Q: The target is a bacterial DNA-binding helix-turn-helix protein.

Target sequence: METLQISLAAARVNAGMTQEEVAKRMHVSKTTIVNWEKGKIVPGIPEMEMLSRIYRIPQNNIFLPCYSTKSRIK

Starting nanobody, numbered sequentially: QVQLVESGGGLVQAGGSLRLSCAASRSDIIFDFMGWYRQAPGKQRELVADISYDGDTNYADSVKGRFTIARDNAKNTAYLQMNSLKPEDTAVYYCNALYYSGSFKSLWGQGTQVTVSS

Predicted complex (target, then binder):
């Protein structure tokens, strides 16, 4: 059975948070949040644990382009 | 090094109450989250409740309205008030805390048994 997934950006918006608010909580720049959401960089495992807690969504329900099978269609 | 010291578990009759405490061994660490997970025999560990440094709370659906989490940031201590306890709440309860020190780190307490008899 496939796990339903949403983007990092969708998870943040569903949690009602701005990129700046998340950056402060994550001890990173806003640019880092933007780059995570665009898939330009991938959060590490500890960062994903923290984001999952902040957004109140299991990690398995968050789509990460670098952790999924890479596809010619992105 | 920092450790989490748990207390407050025990045996209680259904409908009763217990209050769990989880105190950090150092007061100078800012924990982004403190909370509890529980694990009953033969089951996976599940989140019960957590609370952010700023006081934002999250509860498992099965405990909403019955359990209340709070924290005292000056003492680096979290409290879980468990009311209207049911036999299905029987489990080992583990305190968990997350903090940042160059990287995010996760701490776990030793676990405390909560047993609810009918």
């Amino acid at each position: 059975m496939e796990t339903l997934q949403i983007s990092l950006a969708a998870a943040r918006v569903n949690a009602g948070m701005t990129q700046e608010e998340v950056a402060k909580r994550m001890h990173v720049s806003k640019t880092t949040i933007v780059n995570w959401e665009k898939g330009k960089i991938v959060p590490g495992i500890p960062e994903m644990e923290m984001l999952s807690r902040i957004y109140r969504i299991p990690q398995n329900n968050i789509f990460l382009p670098c952790y999924s099978t890479k596809s010619r269609i992105k | 090094q920092v450790q989490l010291v748990e207390s407050g578990g025990g045996l209680v009759q259904a409908g009763g109450s217990l209050r769990l405490s989880c105190a950090a061994s150092r007061s100078d660490i800012i924990f982004d989250f403190m909370g509890w997970y529980r694990q009953a025999p033969g089951k996976q560990r599940e989140l019960v409740a957590d609370i952010s440094y700023d006081g934002d709370t999250n509860y498992a659906d099965s405990v909403k309205g019955r359990f209340t989490i709070a924290r005292d940031n000056a003492k680096n201590t979290a409290y879980l008030q468990m009311n209207s306890l049911k036999p299905e709440d029987t489990a080992v309860y583990y305190c968990n805390a997350l903090y940042y020190s160059g990287s995010f780190k996760s701490l776990w307490g030793q676990g405390t048994q909560v047993t609810v008899s009918s």

A: All structures and binding outcomes here are computed predictions, not measurements.

Q: What do Tyr100→Phe and Phe104→Trp do in the binder's CDR3?

A: They are expected to help greatly, and this variant becomes the baseline. Phe100 rests against target His27, as tyrosine did. Trp104 keeps the packing on target Met26, His27, Glu47 and Met50, reaches Pro46, and hydrogen-bonds to the Met26 backbone, which phenylalanine cannot do. Binder Ser106 also gains a hydrogen bond to target Glu49. The larger ring and its NH plausibly contribute, though both substitutions arrived together.

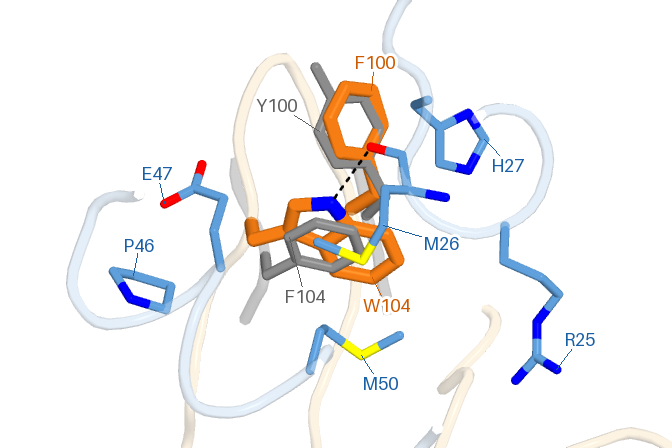
Phe104→Trp and Tyr100→Phe near target Met26, His27, Pro46, Glu47 and Met50, with old side chains gray, new ones orange and target residues blue. Only one of the repeated predictions is pictured each time, with dashes for its possible hydrogen bonds; the text follows the consensus of the predictions, so the two can differ.

Q: What about Asp32→Asn in CDR1 with Thr57→Ser in CDR2?

A: This pair is expected to hurt. Binder position 32 still packs against target Met50, and position 57 keeps its backbone hydrogen bond to target Arg56. One substitution removes a charge and the other a methyl group, but the contacts leave the decline unexplained.

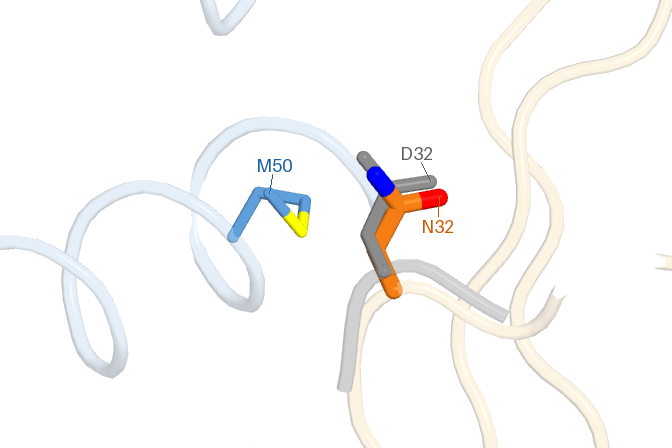
Asp32→Asn beside target Met50.

Q: And Asp50→Tyr in CDR2 with Trp104→Phe?

A: The variant is expected to hurt binding. Binder Asp50 forms a salt bridge with target Arg53; tyrosine replaces it with packing and a hydrogen bond to that arginine's backbone. Phe104 covers the same target residues as tryptophan but loses the bond to the Met26 backbone. Either loss could be responsible.

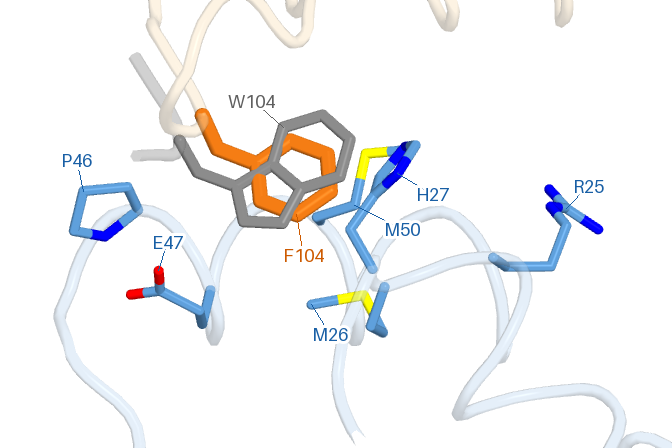
Trp104→Phe among target Met26, His27, Pro46, Glu47 and Met50.

Q: How does Phe100→Ser fare?

A: It is expected to hurt severely. Phenylalanine lies against target His27, whereas with serine the complex has no reliable predicted arrangement. New contacts cannot be read, but a small polar side chain may be a poor substitute for the ring.

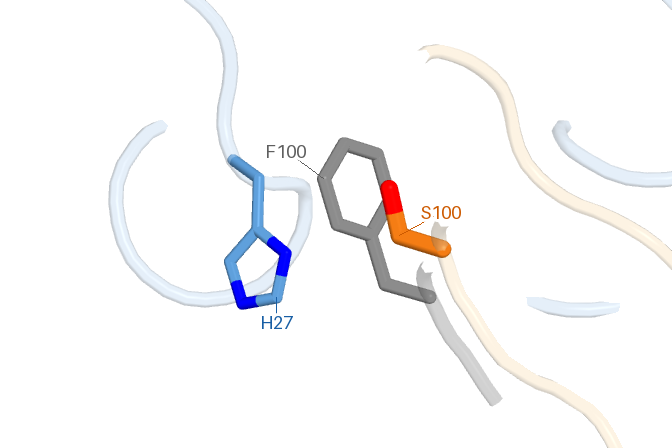
Phe100→Ser near target His27.

Q: And Phe100→Thr?

A: Threonine is expected to hurt too, though less than serine. It still touches target His27, perhaps thanks to its extra methyl group. Both results suggest that this histidine suits a broad aromatic surface.

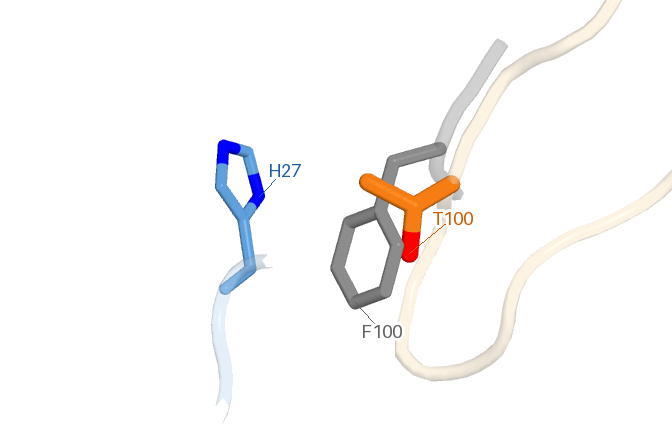
Phe100→Thr next to target His27.

Q: What comes of Ile30→Thr in CDR1 with Tyr53→Arg in CDR2?

A: Together they are expected to help, so both enter the baseline. Neither binder position touches the target consistently, before or after. Elsewhere, the binder's framework Leu47 begins packing against target Arg53. The effect may be indirect, and the contacts do not show how it arises.

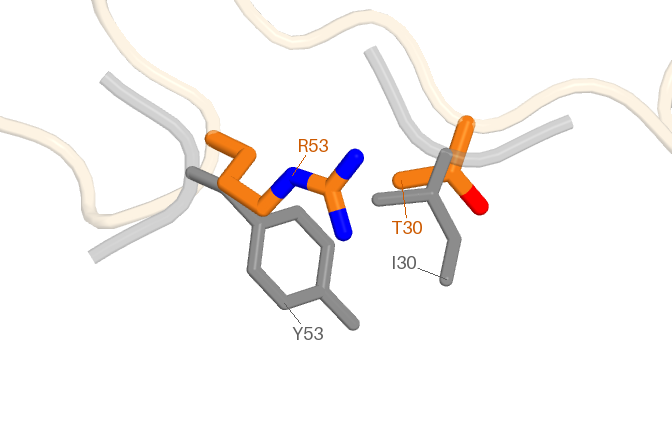
Ile30→Thr and Tyr53→Arg, with no target residue close enough to draw.

Q: What happens with Ser106→Gly in CDR3?

A: It is expected to hurt a great deal. Serine's hydrogen bond to target Glu49 disappears, and glycine only grazes target Pro46 and Glu49. Binder Leu47 also loses its contact with target Arg53. Removing the side chain probably leaves this patch poorly supported and may loosen the loop.

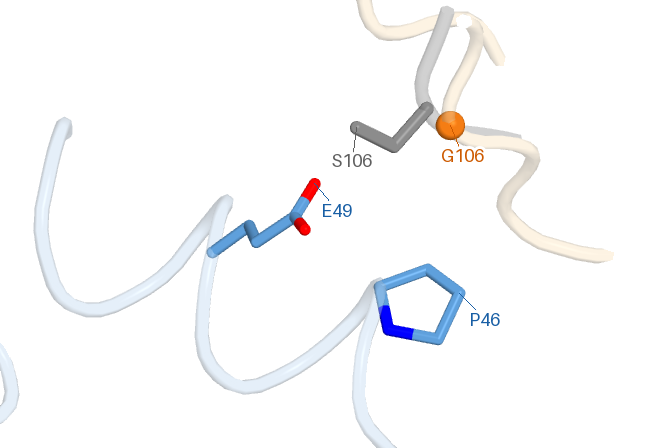
Ser106→Gly near target Pro46 and Glu49.

Q: And Ser106→Met?

A: Methionine is expected to help and is carried forward. It gives up serine's hydrogen bond but packs against target Pro46 and Glu49. The binder's framework Tyr37 now packs on that glutamate and hydrogen-bonds to it, while Trp104 loses contact with target Pro46. A long, flexible side chain seems to suit the proline ring and the glutamate's carbon chain, with tyrosine taking over the polar role.

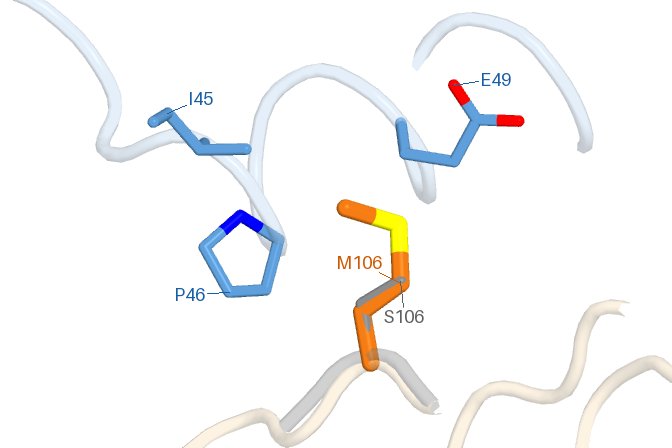
Ser106→Met beside target Ile45, Pro46 and Glu49.

Q: How about Asp56→Gly in CDR2 with Trp104→Tyr?

A: This combination is expected to hurt badly. Binder position 56 hardly meets target Arg56 in either form. Tyr104 still packs on target Met26, His27 and Met50, but loses Glu47, and its hydrogen bond goes to the backbone of Arg25 instead of Met26. Tyrosine may fit less well than tryptophan, although glycine's flexibility or the lost charge could also matter.

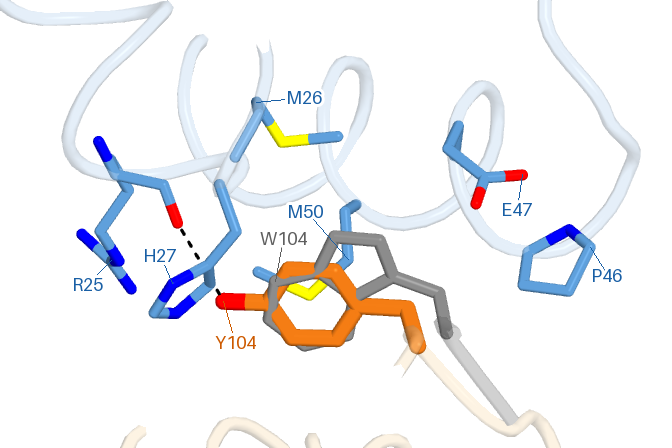
Trp104→Tyr near target Arg25, Met26, His27, Pro46, Glu47 and Met50.

Q: What do Asp56→Asn and, in CDR3, Leu98→Asp do?

A: They are expected to hurt heavily. Binder position 56 remains peripheral. Leu98 packs against target Pro46, Glu49, Met50 and Arg53; aspartate keeps Met50 and forms a salt bridge with Arg53, but loses the others. Binder Tyr37 lets go of target Glu49, and binder Gln44 loses a hydrogen bond to target Asn60. Binder Asp32 gains a salt bridge to target Arg25, and Trp104 regains target Pro46, without making up the difference. A likely cost is placing a negative charge near the glutamate, though Asn56 may share the blame.

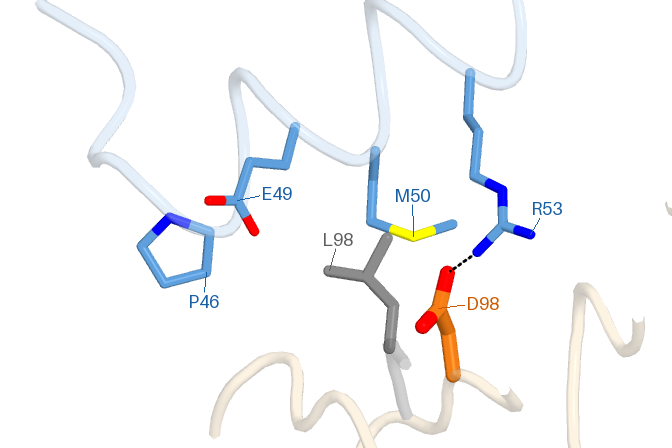
Leu98→Asp among target Pro46, Glu49, Met50 and Arg53.

Q: And Asp50→Lys with Asn96→Gln in CDR3?

A: These are expected to hurt sharply. In the baseline, both binder residues hold target Arg53, Asp50 through packing and a salt bridge, Asn96 through a hydrogen bond. The variant yields no trustworthy model of the complex. Lysine might repel the arginine, and glutamine might be too long, but their effects cannot be separated.

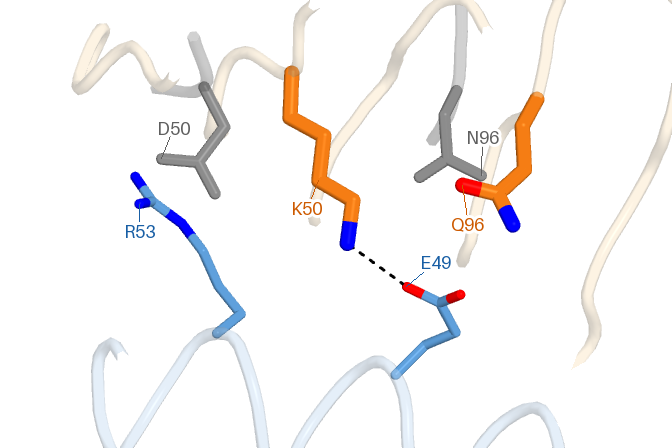
Asp50→Lys and Asn96→Gln near target Glu49 and Arg53.

Q: What about Phe33→Met in CDR1 with Asn96→Ser?

A: The pair is expected to hurt considerably. Phe33 spans target Met50, Arg53 and Ile54, and methionine no longer reaches Ile54. Ser96 retains a hydrogen bond to target Arg53. Binder Tyr37 stops packing on target Glu49, while Trp104 picks up target Pro46. The ring may cover this helix face better, but the shorter side chain at 96 could also contribute.

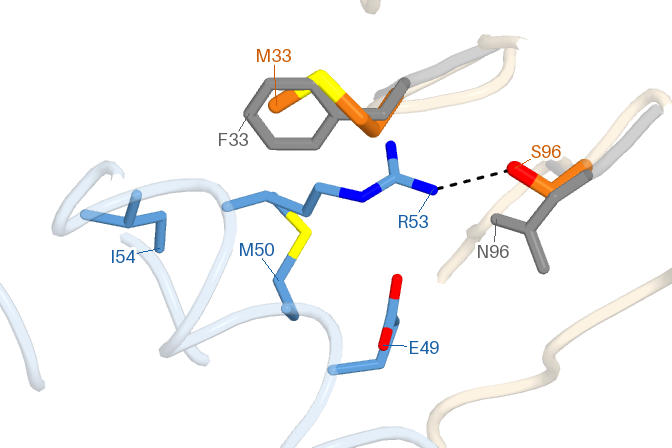
Phe33→Met and Asn96→Ser near target Glu49, Met50, Arg53 and Ile54.

Q: What is the effect of Thr57→Leu?

A: It is expected to make little difference, and the baseline keeps threonine. Both residues hydrogen-bond to target Arg56 through the binder's backbone, which probably explains why such a different side chain is tolerated.

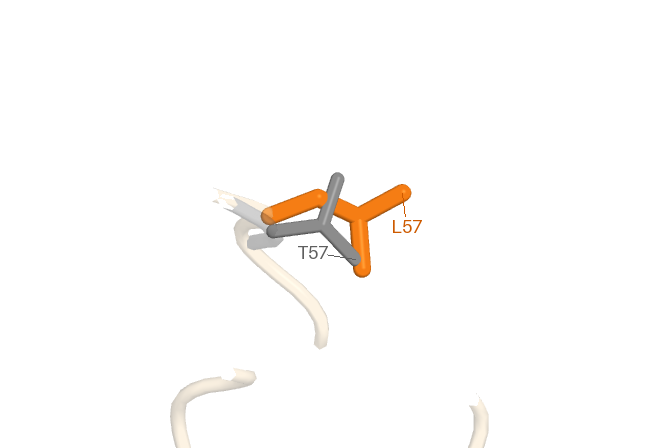
Thr57→Leu, with no target residue near enough to be drawn.

Q: How do Asp50→Glu and Leu98→Ile fare?

A: They are expected to hurt markedly. Binder Glu50 preserves the packing and salt bridge with target Arg53. Ile98 keeps target Glu49 and Met50 but loses Pro46 and Arg53. Although Trp104 gains target Pro46, binder Phe33, Tyr37 and Leu47 lose their packing on target Ile54, Glu49 and Arg53, respectively. Charge and hydrophobicity are conserved, so side-chain length or branching probably matters.

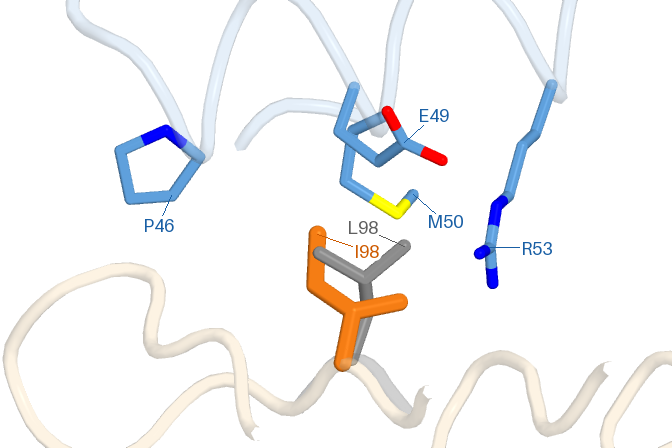
Leu98→Ile among target Pro46, Glu49, Met50 and Arg53.

Q: And Asp50→Gly?

A: On its own, this substitution is expected to hurt greatly. The salt bridge and packing with target Arg53 vanish, leaving glycine without a steady contact, and binder Phe33 loses target Ile54. This isolates the aspartate's importance and suggests that it also steadies neighboring packing.

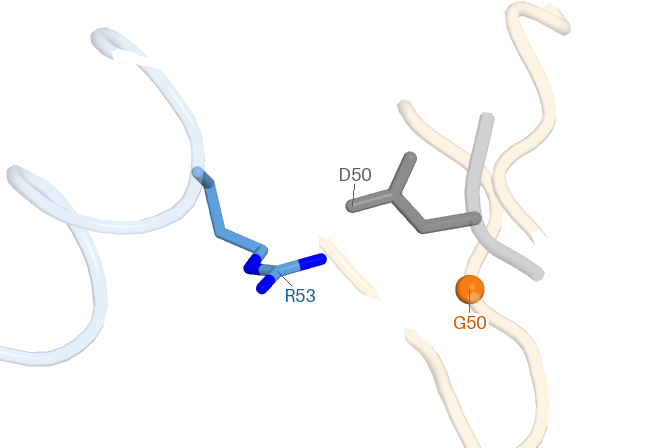
Asp50→Gly near target Arg53.

Q: What does Thr30→Ile do?

A: This reversion is expected neither to help nor to hurt appreciably, so threonine stays. Neither residue makes a lasting target contact. That points to binder Tyr53→Arg as the likelier source of the earlier paired gain, though its mechanism remains unclear.

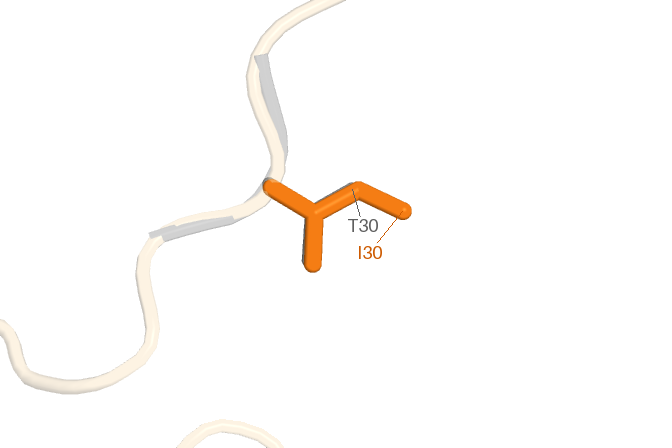
Thr30→Ile, with no target residue close enough to show.

Q: Which design comes out best overall?

A: It is the baseline carrying Ile30→Thr, Tyr53→Arg, Tyr100→Phe, Phe104→Trp and Ser106→Met. It is predicted to bind far better than the starting nanobody, with a confidently modelled interface.

Final sequence: QVQLVESGGGLVQAGGSLRLSCAASRSDITFDFMGWYRQAPGKQRELVADISRDGDTNYADSVKGRFTIARDNAKNTAYLQMNSLKPEDTAVYYCNALYFSGSWKMLWGQGTQVTVSS

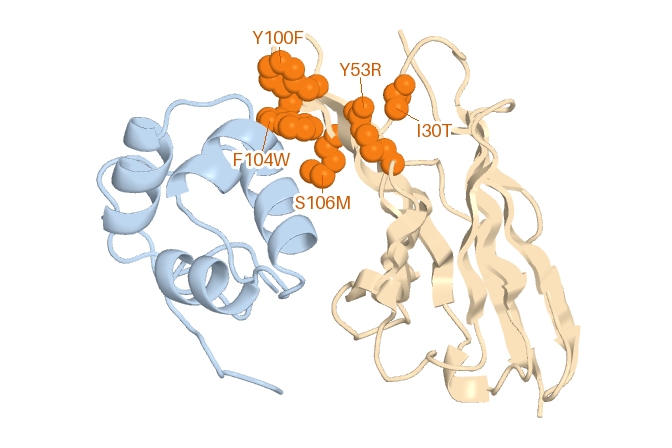
The whole final complex, with the target pale blue, the binder pale orange and side chains that differ from the start as orange spheres.

Q: What does this target want from a binder?

A: The predictions favor surrounding target Arg53 with a short acidic side chain at binder position 50, a hydrogen-bonding Asn96, and packing from Phe33, Leu47 and Leu98. Phe33 and Leu98 also cover the helix face around target Met50.

Near target Met26 and His27, they favor aromatic residues: phenylalanine at binder position 100, and tryptophan at 104, where it both packs and bonds to the target backbone. Target Pro46 and Glu49 suit binder Met106, with Tyr37 as the glutamate's polar partner. Binder positions 30 and 57 appear more forgiving, while Arg53 in the binder seems worth keeping despite lacking steady contact.

The predictions argue against glycine at binder positions 50 and 106 and small polar residues at 100. Less certainly, because the substitutions came in pairs, they discourage a positive charge at 50, a negative one at 98, and even conservative changes of shape around target Arg53.